The target is the 50S ribosomal protein L7Ae-like protein from a Bacillota bacterium.

Target sequence: MSAALTRLKSSPDKVVGLKQTMKAVRRGQAEIVFMARDAEPHVLRDLQKLCEELAVPIEWVASMDELGTAAGIQVGSASAALLRSE

Starting minibinder sequence: SVSISLRKDKNGNLELRIRDENGKLQEAIEIPIDPSLVDRILSEGMKPDAILYVTHLMHKEVRASKELSEKEKEKILEILKIIDEIVLESPD

Co-folded model of the target and the binder:
Amino acid sequence: MSAALTRLKSSPDKVVGLKQTMKAVRRGQAEIVFMARDAEPHVLRDLQKLCEELAVPIEWVASMDELGTAAGIQVGSASAALLRSE
Amino acid sequence: SVSISLRKDKNGNLELRIRDENGKLQEAIEIPIDPSLVDRILSEGMKPDAILYVTHLMHKEVRASKELSEKEKEKILEILKIIDEIVLESPD
Repeated sequence: MSAALTRLKSSPDKVVGLKQTMKAVRRGQAEIVFMARDAEPHVLRDLQKLCEELAVPIEWVASMDELGTAAGIQVGSASAALLRSE
Repeated sequence: SVSISLRKDKNGNLELRIRDENGKLQEAIEIPIDPSLVDRILSEGMKPDAILYVTHLMHKEVRASKELSEKEKEKILEILKIIDEIVLESPD
């Protein structure tokens, strides 16, 4: 498990889910974004484009189930973000 | 616009429901997943991410199916993509 994913498990300063992650990125609040490799490409397309445009780092996670577990929810998730402390 | 929701049917199975702008039920689709997972999905509520997780599970099942023809898979995957797009475009 990556250091970033370990932070996601332990940090209270996070958002989980595609809509919440997109919102955090648009607001400049996301320090790093996690995306699941097994999500369908159309699900992540706009988020990935926005992260690339705004130079937000992307950490890829093997599966939605792994990401959901790391983020502390009971289902899989396509994305999550760690929030900037500032 | 069209709305999408999840519920448990009489048999304990997860069901995806699609309603038109007037609230009229247009489709009800039984989702063939593990019953123990049904309760977990519903505990996350009707939030867009729970719906996207359901369609994710359906994508995987359809792609892995040995019983569906390639044309049947293509049709179902396109429907799932449309559901995803409706969810992604809906307001929070």

Every structure and every change in binding described here is a computational prediction, not an experimental observation.

The first mutant of the binder is Gln26Tyr/Glu44Thr/His59Arg. Gln26 makes no steady target contact, loop residue Glu44 touches the target's Val75 and hydrogen-bonds to its Gln74 backbone, and His59 in helix 2 rests against the target's Glu40. Predicted binding is improved, and this mutant becomes the running best. Tyr26 stays off the interface and Thr44 only grazes Val75. Binder Leu52 gains contact with target Val43, while binder Lys60 loses its salt bridge to target Asp38. Arg59 still meets Glu40, where a positive charge may help, though no mutation can be credited alone.

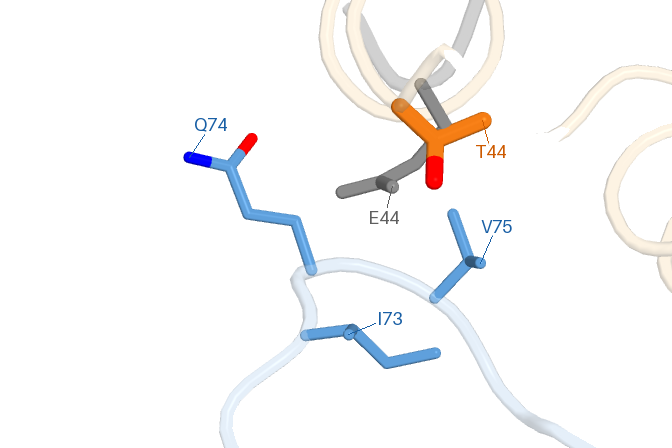
Glu44Thr near target Ile73, Gln74 and Val75, with the old side chain gray, the new one orange and target residues blue. Dashes in these pictures mark polar contacts in a single prediction; the text follows the consensus of the predictions, so the two can differ.

Next comes Arg40Asn/Pro48Val/Ile79His. In the running best, Arg40 in helix 1 hydrogen-bonds to the target's Gln74 backbone, Pro48 lies against target Lys19, and Ile79 has no lasting contact. The mutant ranks about the same and is set aside. Asn40 touches Gln74 without the hydrogen bond, Val48 takes over at Lys19, and His79 makes no contact. Binder Val87 also loses its backbone hydrogen bond to Lys19, suggesting that both bonds are dispensable or their loss is offset.

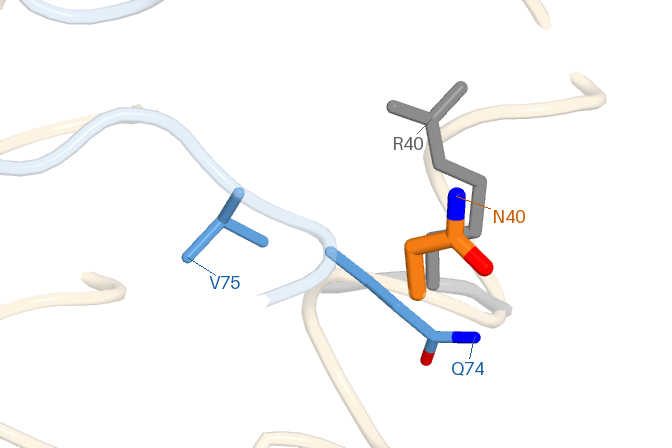
Arg40Asn beside target Gln74 and Val75.

Ser3Gln/Ala64Glu changes binder positions in strand 1 and helix 2 that have no steady target contact. Predicted binding is essentially unchanged, and the running best stands. Neither new side chain engages the target, which probably explains the indifference.

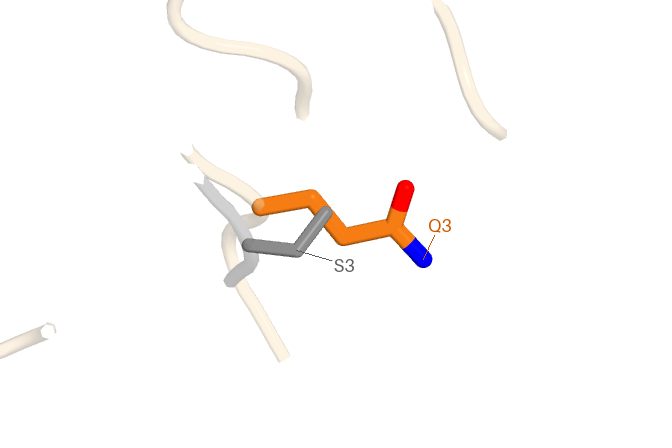
Ser3Gln, with no target residue close enough to draw.

Arg40Asn/Pro48Val revisits the binder residues facing the target's Gln74 and Lys19, this time leaving Ile79 alone. It ranks level with the running best, which is kept. The contacts shift just as before, including the lost hydrogen bond from binder Val87, so His79 apparently made little difference.

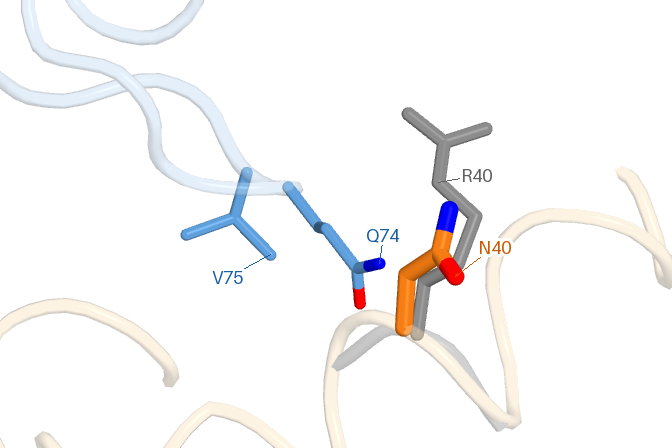
Arg40Asn next to target Gln74 and Val75.

In Tyr53His/Leu88His/Ser90Lys, the helix 2 tyrosine being replaced lies against the target's Met64, Val75 and Gly76 and hydrogen-bonds to its Asp65. Binder Leu88 touches target Leu18, and both Leu88 and Ser90 form backbone hydrogen bonds with target Lys19. Predicted affinity falls sharply, and the mutant is dropped. No reliable binding pose emerges. Histidine is shorter than tyrosine and more polar than leucine, so both hydrophobic contacts may suffer, while Lys90 could repel Lys19.

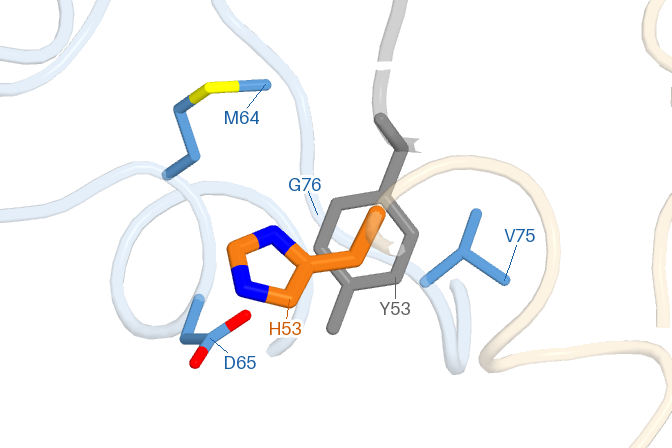
Tyr53His among target Met64, Asp65, Val75 and Gly76.

Tyr53Phe/Val87Trp/Ser90Arg removes the hydroxyl that bonds to target Asp65 and enlarges two binder residues whose backbones bond to target Lys19. It underperforms badly in silico and is discarded. Phe53 occupies the same patch but cannot hydrogen-bond to Asp65. Trp87 and Arg90 keep their backbone bonds, and Trp87 also leans on Lys19. However, binder Pro48 leaves Lys19, and binder Asp49 loses hold of target Gly17 and Leu18. The missing hydroxyl may matter, as may the added bulk near Lys19.

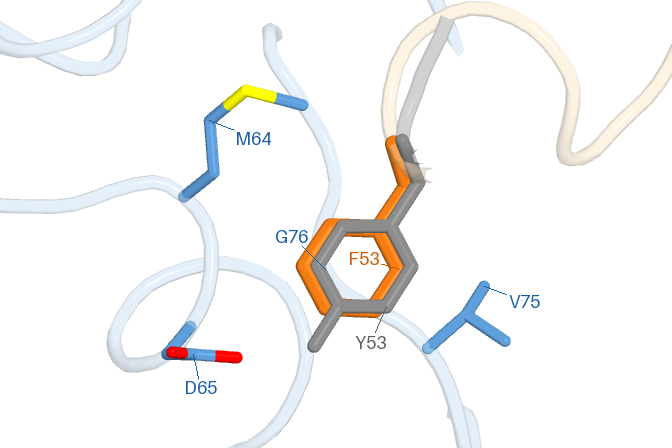
Tyr53Phe with target Met64, Asp65, Val75 and Gly76.

Met46Ser/Pro48Val alters a binder loop methionine that contacts the target's Val16 and Ile73, along with the helix 2 proline beside target Lys19. This mutant ranks better and becomes the running best. Ser46 has no steady target contact, Val48 sits against Lys19, and binder Val87 again gives up its hydrogen bond. These contacts do not explain the gain. Val48 brought no improvement alongside Asn40, so either Ser46 contributes, perhaps by letting the loop relax, or Asn40 masked a benefit.

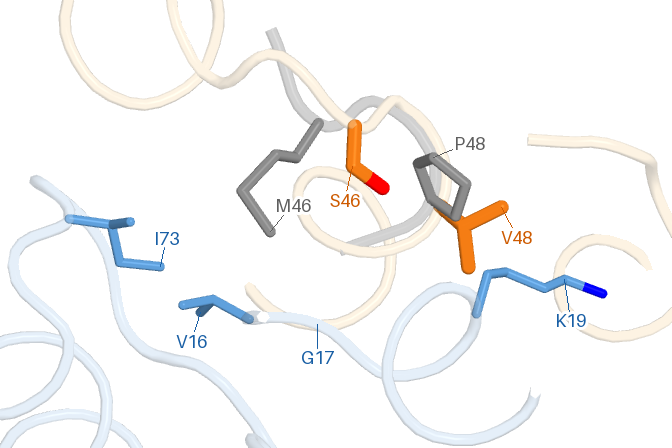
Pro48Val and Met46Ser near target Val16, Gly17, Lys19 and Ile73.

On this new background, Glu30Phe/Ile33Glu/Ser43Lys changes two binder residues away from the interface and a helix 1 serine that brushes target Gln74. Predicted affinity holds steady, so nothing is carried forward. None of the new residues makes a lasting contact, and the serine's light touch seems expendable.

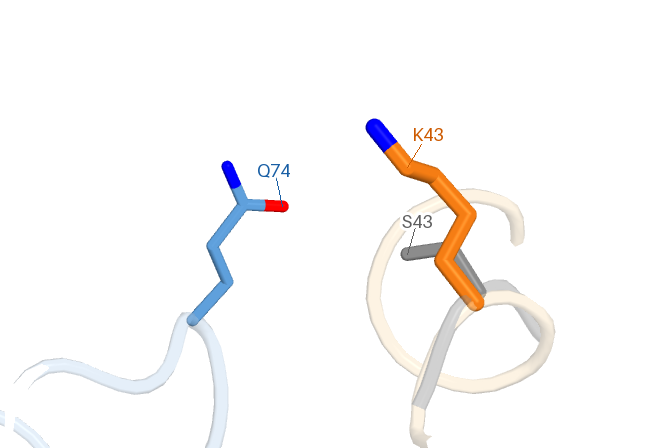
Ser43Lys near target Gln74.

Tyr53Ser/Lys81Arg replaces the binder tyrosine that bonds to target Asp65 and covers Val75 and Gly76, plus a helix 3 lysine lying against target His42. Predicted binding is greatly reduced, and the mutant is rejected. Arg81 preserves the His42 contact, but Ser53 only skims Met64, Val75 and Gly76 and no longer bonds to Asp65. Position 53 is the likelier cause, since serine offers a hydroxyl without the ring that fills the space and carries it to its partner.

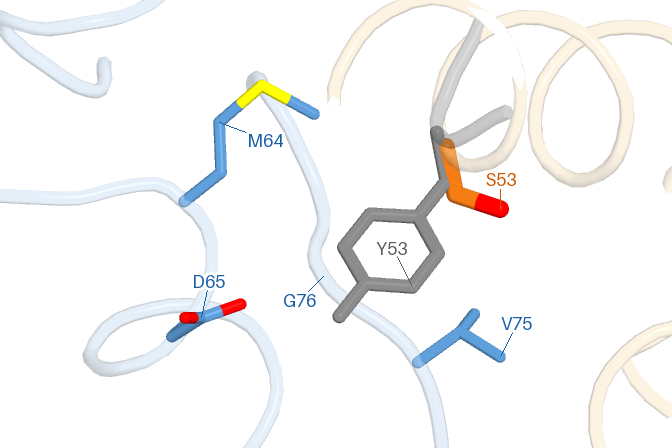
Tyr53Ser facing target Met64, Asp65, Val75 and Gly76.

Arg40Asn/Ser43Lys/Val54Leu combines changes at the two binder residues beside target Gln74 with one at a helix 2 valine that has no steady target contact. The mutant ranks worse, leaving the running best in place. Asn40 still touches Gln74, Lys43 and Leu54 make no contact, and binder Tyr53 picks up target Met64. The contacts offer no clear explanation. Asn40 and Lys43 were each tolerated earlier, so their combination, or a bulkier Leu54 disturbing the binder's own packing, may be responsible.

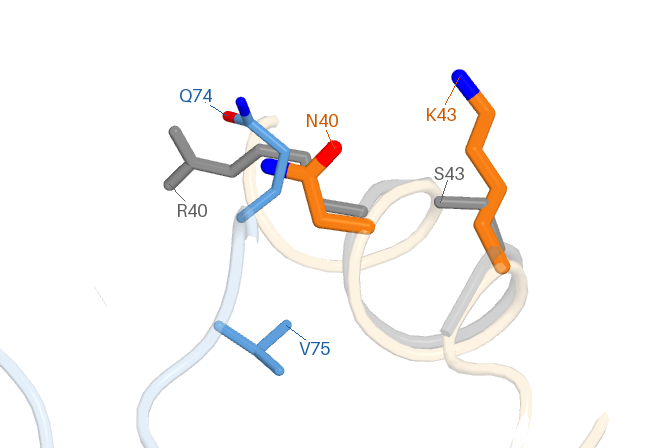
Arg40Asn and Ser43Lys beside target Gln74 and Val75.

In Asp49Val/Val87Gly, the original binder aspartate sits against target Gly17 and hydrogen-bonds to the Leu18 backbone, while Val87 by now only grazes target Lys19. Predicted affinity falls steeply, and the mutant is not kept. It cannot be placed on the target with confidence. Valine's side chain cannot accept a hydrogen bond from a backbone amide, and glycine may weaken helix 3, so either mutation could contribute.

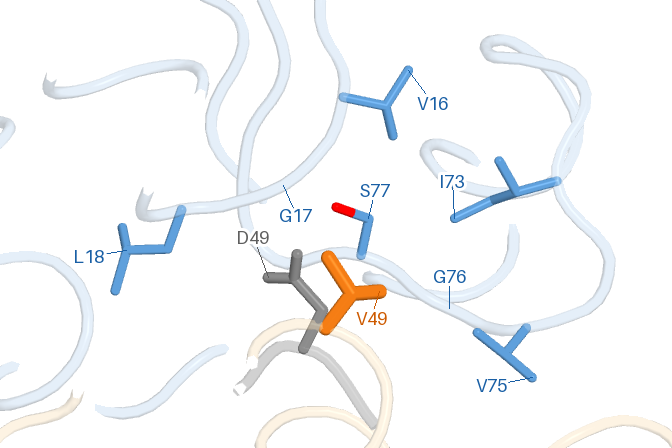
Asp49Val, laid onto the earlier design's pose, near target Val16, Gly17, Leu18 and Gly76.

Ser43Lys/Glu89Lys swaps the binder serine at the edge of target Gln74 and a helix 3 glutamate with no steady contact. Predicted binding is about the same, and the running best remains. Lys43 loses touch with the target and Lys89 just reaches its Lys19. Both positions seem too peripheral for added positive charge to matter much.

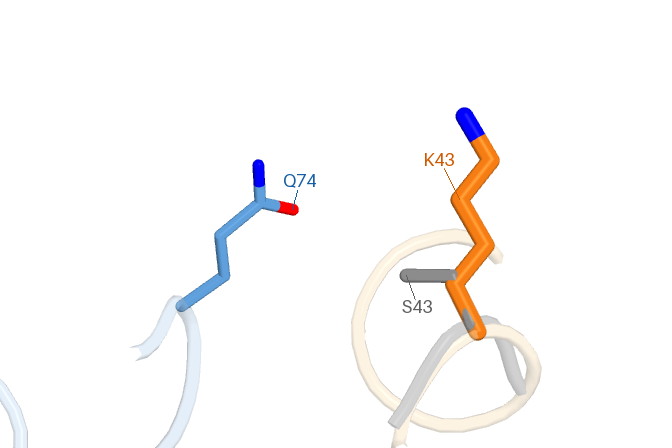
Ser43Lys close to target Gln74.

His56Trp/Arg59Leu acts on binder helix 2, where His56 nestles against the target's Asp38 and Met64, and Arg59 against its Glu40. The mutant ranks far worse and is abandoned. Its pose is too uncertain to assign contacts. Tryptophan may be too large for the site, and leucine brings a nonpolar group to an acidic patch where histidine and arginine were both accommodated.

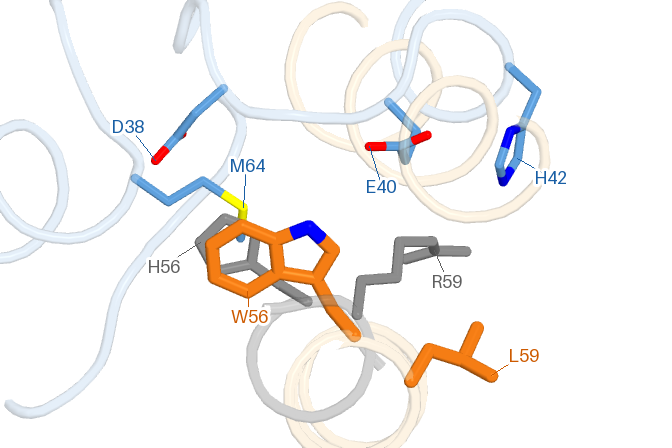
His56Trp and Arg59Leu, laid onto the earlier design's pose, with target Asp38, Glu40, His42 and Met64.

Arg40Glu/Ile41Phe changes neighbors in binder helix 1, with Arg40 resting on target Gln74 and Ile41 in faint contact with target Val75. Predicted binding is reduced by a wide margin, so the running best is retained. Yet Glu40 of the binder still meets Gln74, Phe41 presses more fully on Val75, and binder Tyr53 gains target Met64. The contacts do not account for the loss, which might reflect charge reversal or strain from the larger ring.

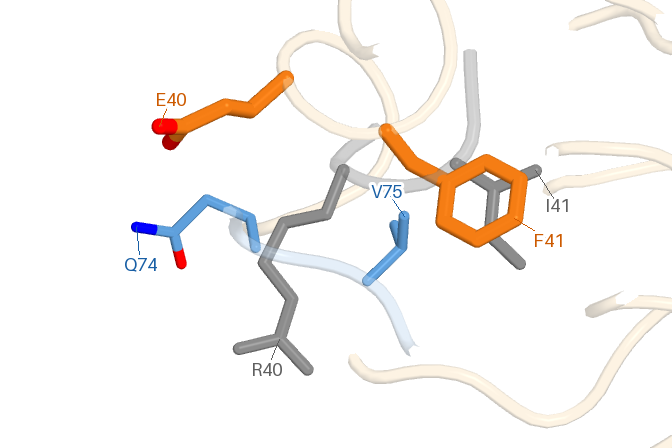
Arg40Glu and Ile41Phe against target Gln74 and Val75.

Leu52Val/Arg63His shortens a binder leucine touching target Val43 and replaces an arginine that forms a salt bridge with target Glu40. It performs about equally in silico and is not adopted. Val52 contacts both Leu18 and Val43 of the target, His63 makes no steady contact, and binder Tyr53 again reaches target Met64. The salt bridge may be worth little, or the extra packing may compensate.

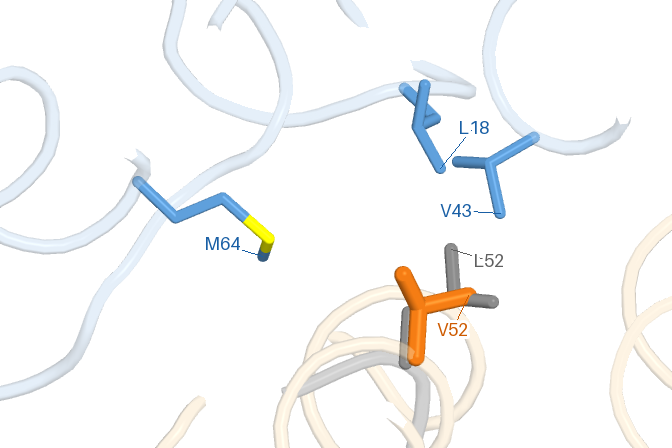
Leu52Val near target Leu18, Val43 and Met64.

Tyr53Ile/Arg59His/Asp84Pro changes the binder tyrosine at target Asp65, Val75 and Gly76, the arginine at target Glu40, and a helix 3 aspartate that hydrogen-bonds to target His42. It underperforms heavily in silico and is discarded. No trustworthy pose is found. His59 was compatible with the starting complex, so suspicion falls mainly on isoleucine, which lacks both ring and hydroxyl, and proline, which cannot keep the side-chain bond and may kink the helix.

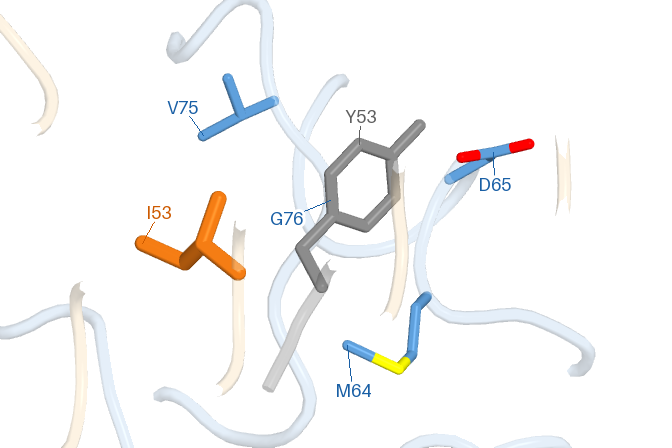
Tyr53Ile among target Met64, Asp65, Val75 and Gly76.

The best design overall is the running best established by Met46Ser/Pro48Val, carrying Gln26Tyr/Glu44Thr/Met46Ser/Pro48Val/His59Arg. It ranks better than the starting design and has a confidently predicted interface.

Final sequence: SVSISLRKDKNGNLELRIRDENGKLYEAIEIPIDPSLVDRILSTGSKVDAILYVTHLMRKEVRASKELSEKEKEKILEILKIIDEIVLESPD

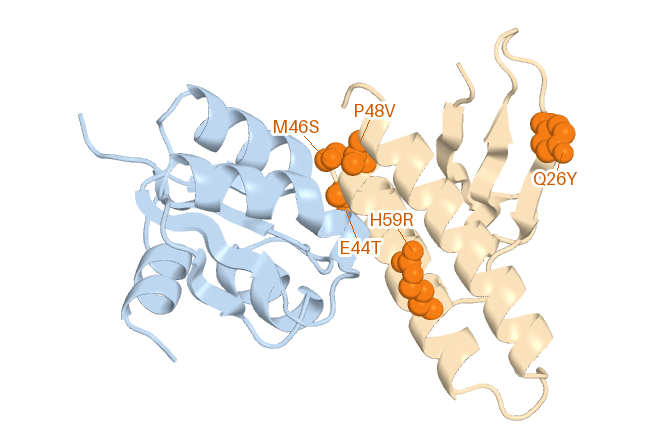
The final complex, with the target pale blue, the binder pale orange and side chains that differ from the start as orange spheres.

Against this target, the predictions favor an interface centered on binder helix 2. The strongest case is for Tyr53, whose ring covers target Val75 and Gly76 while its hydroxyl bonds to target Asp65. Every mutant replacing it ranks far worse, although each carries other mutations too. The predictions also favor a hydrogen-bond acceptor such as Asp49 at the target's Leu18 backbone, a modest aliphatic residue at binder position 52 against target Val43, and polar or basic residues such as His56 and Arg59 facing the target's acidic Asp38 and Glu40.

Around that center, the best design sets Lys81 and Asp84 against target His42, with Val48, Asp92 and the backbone of Leu88 and Ser90 gathered around target Lys19. Small polar residues suit binder loop positions 44 and 46, and positions 43, 63 and 89 appear tolerant. Changes to avoid, judging from combined mutations, are large aromatics at binder positions 41, 56 and 87, nonpolar residues at 49 and 59, an acid at 40, a base at 90, and proline or glycine within helix 3.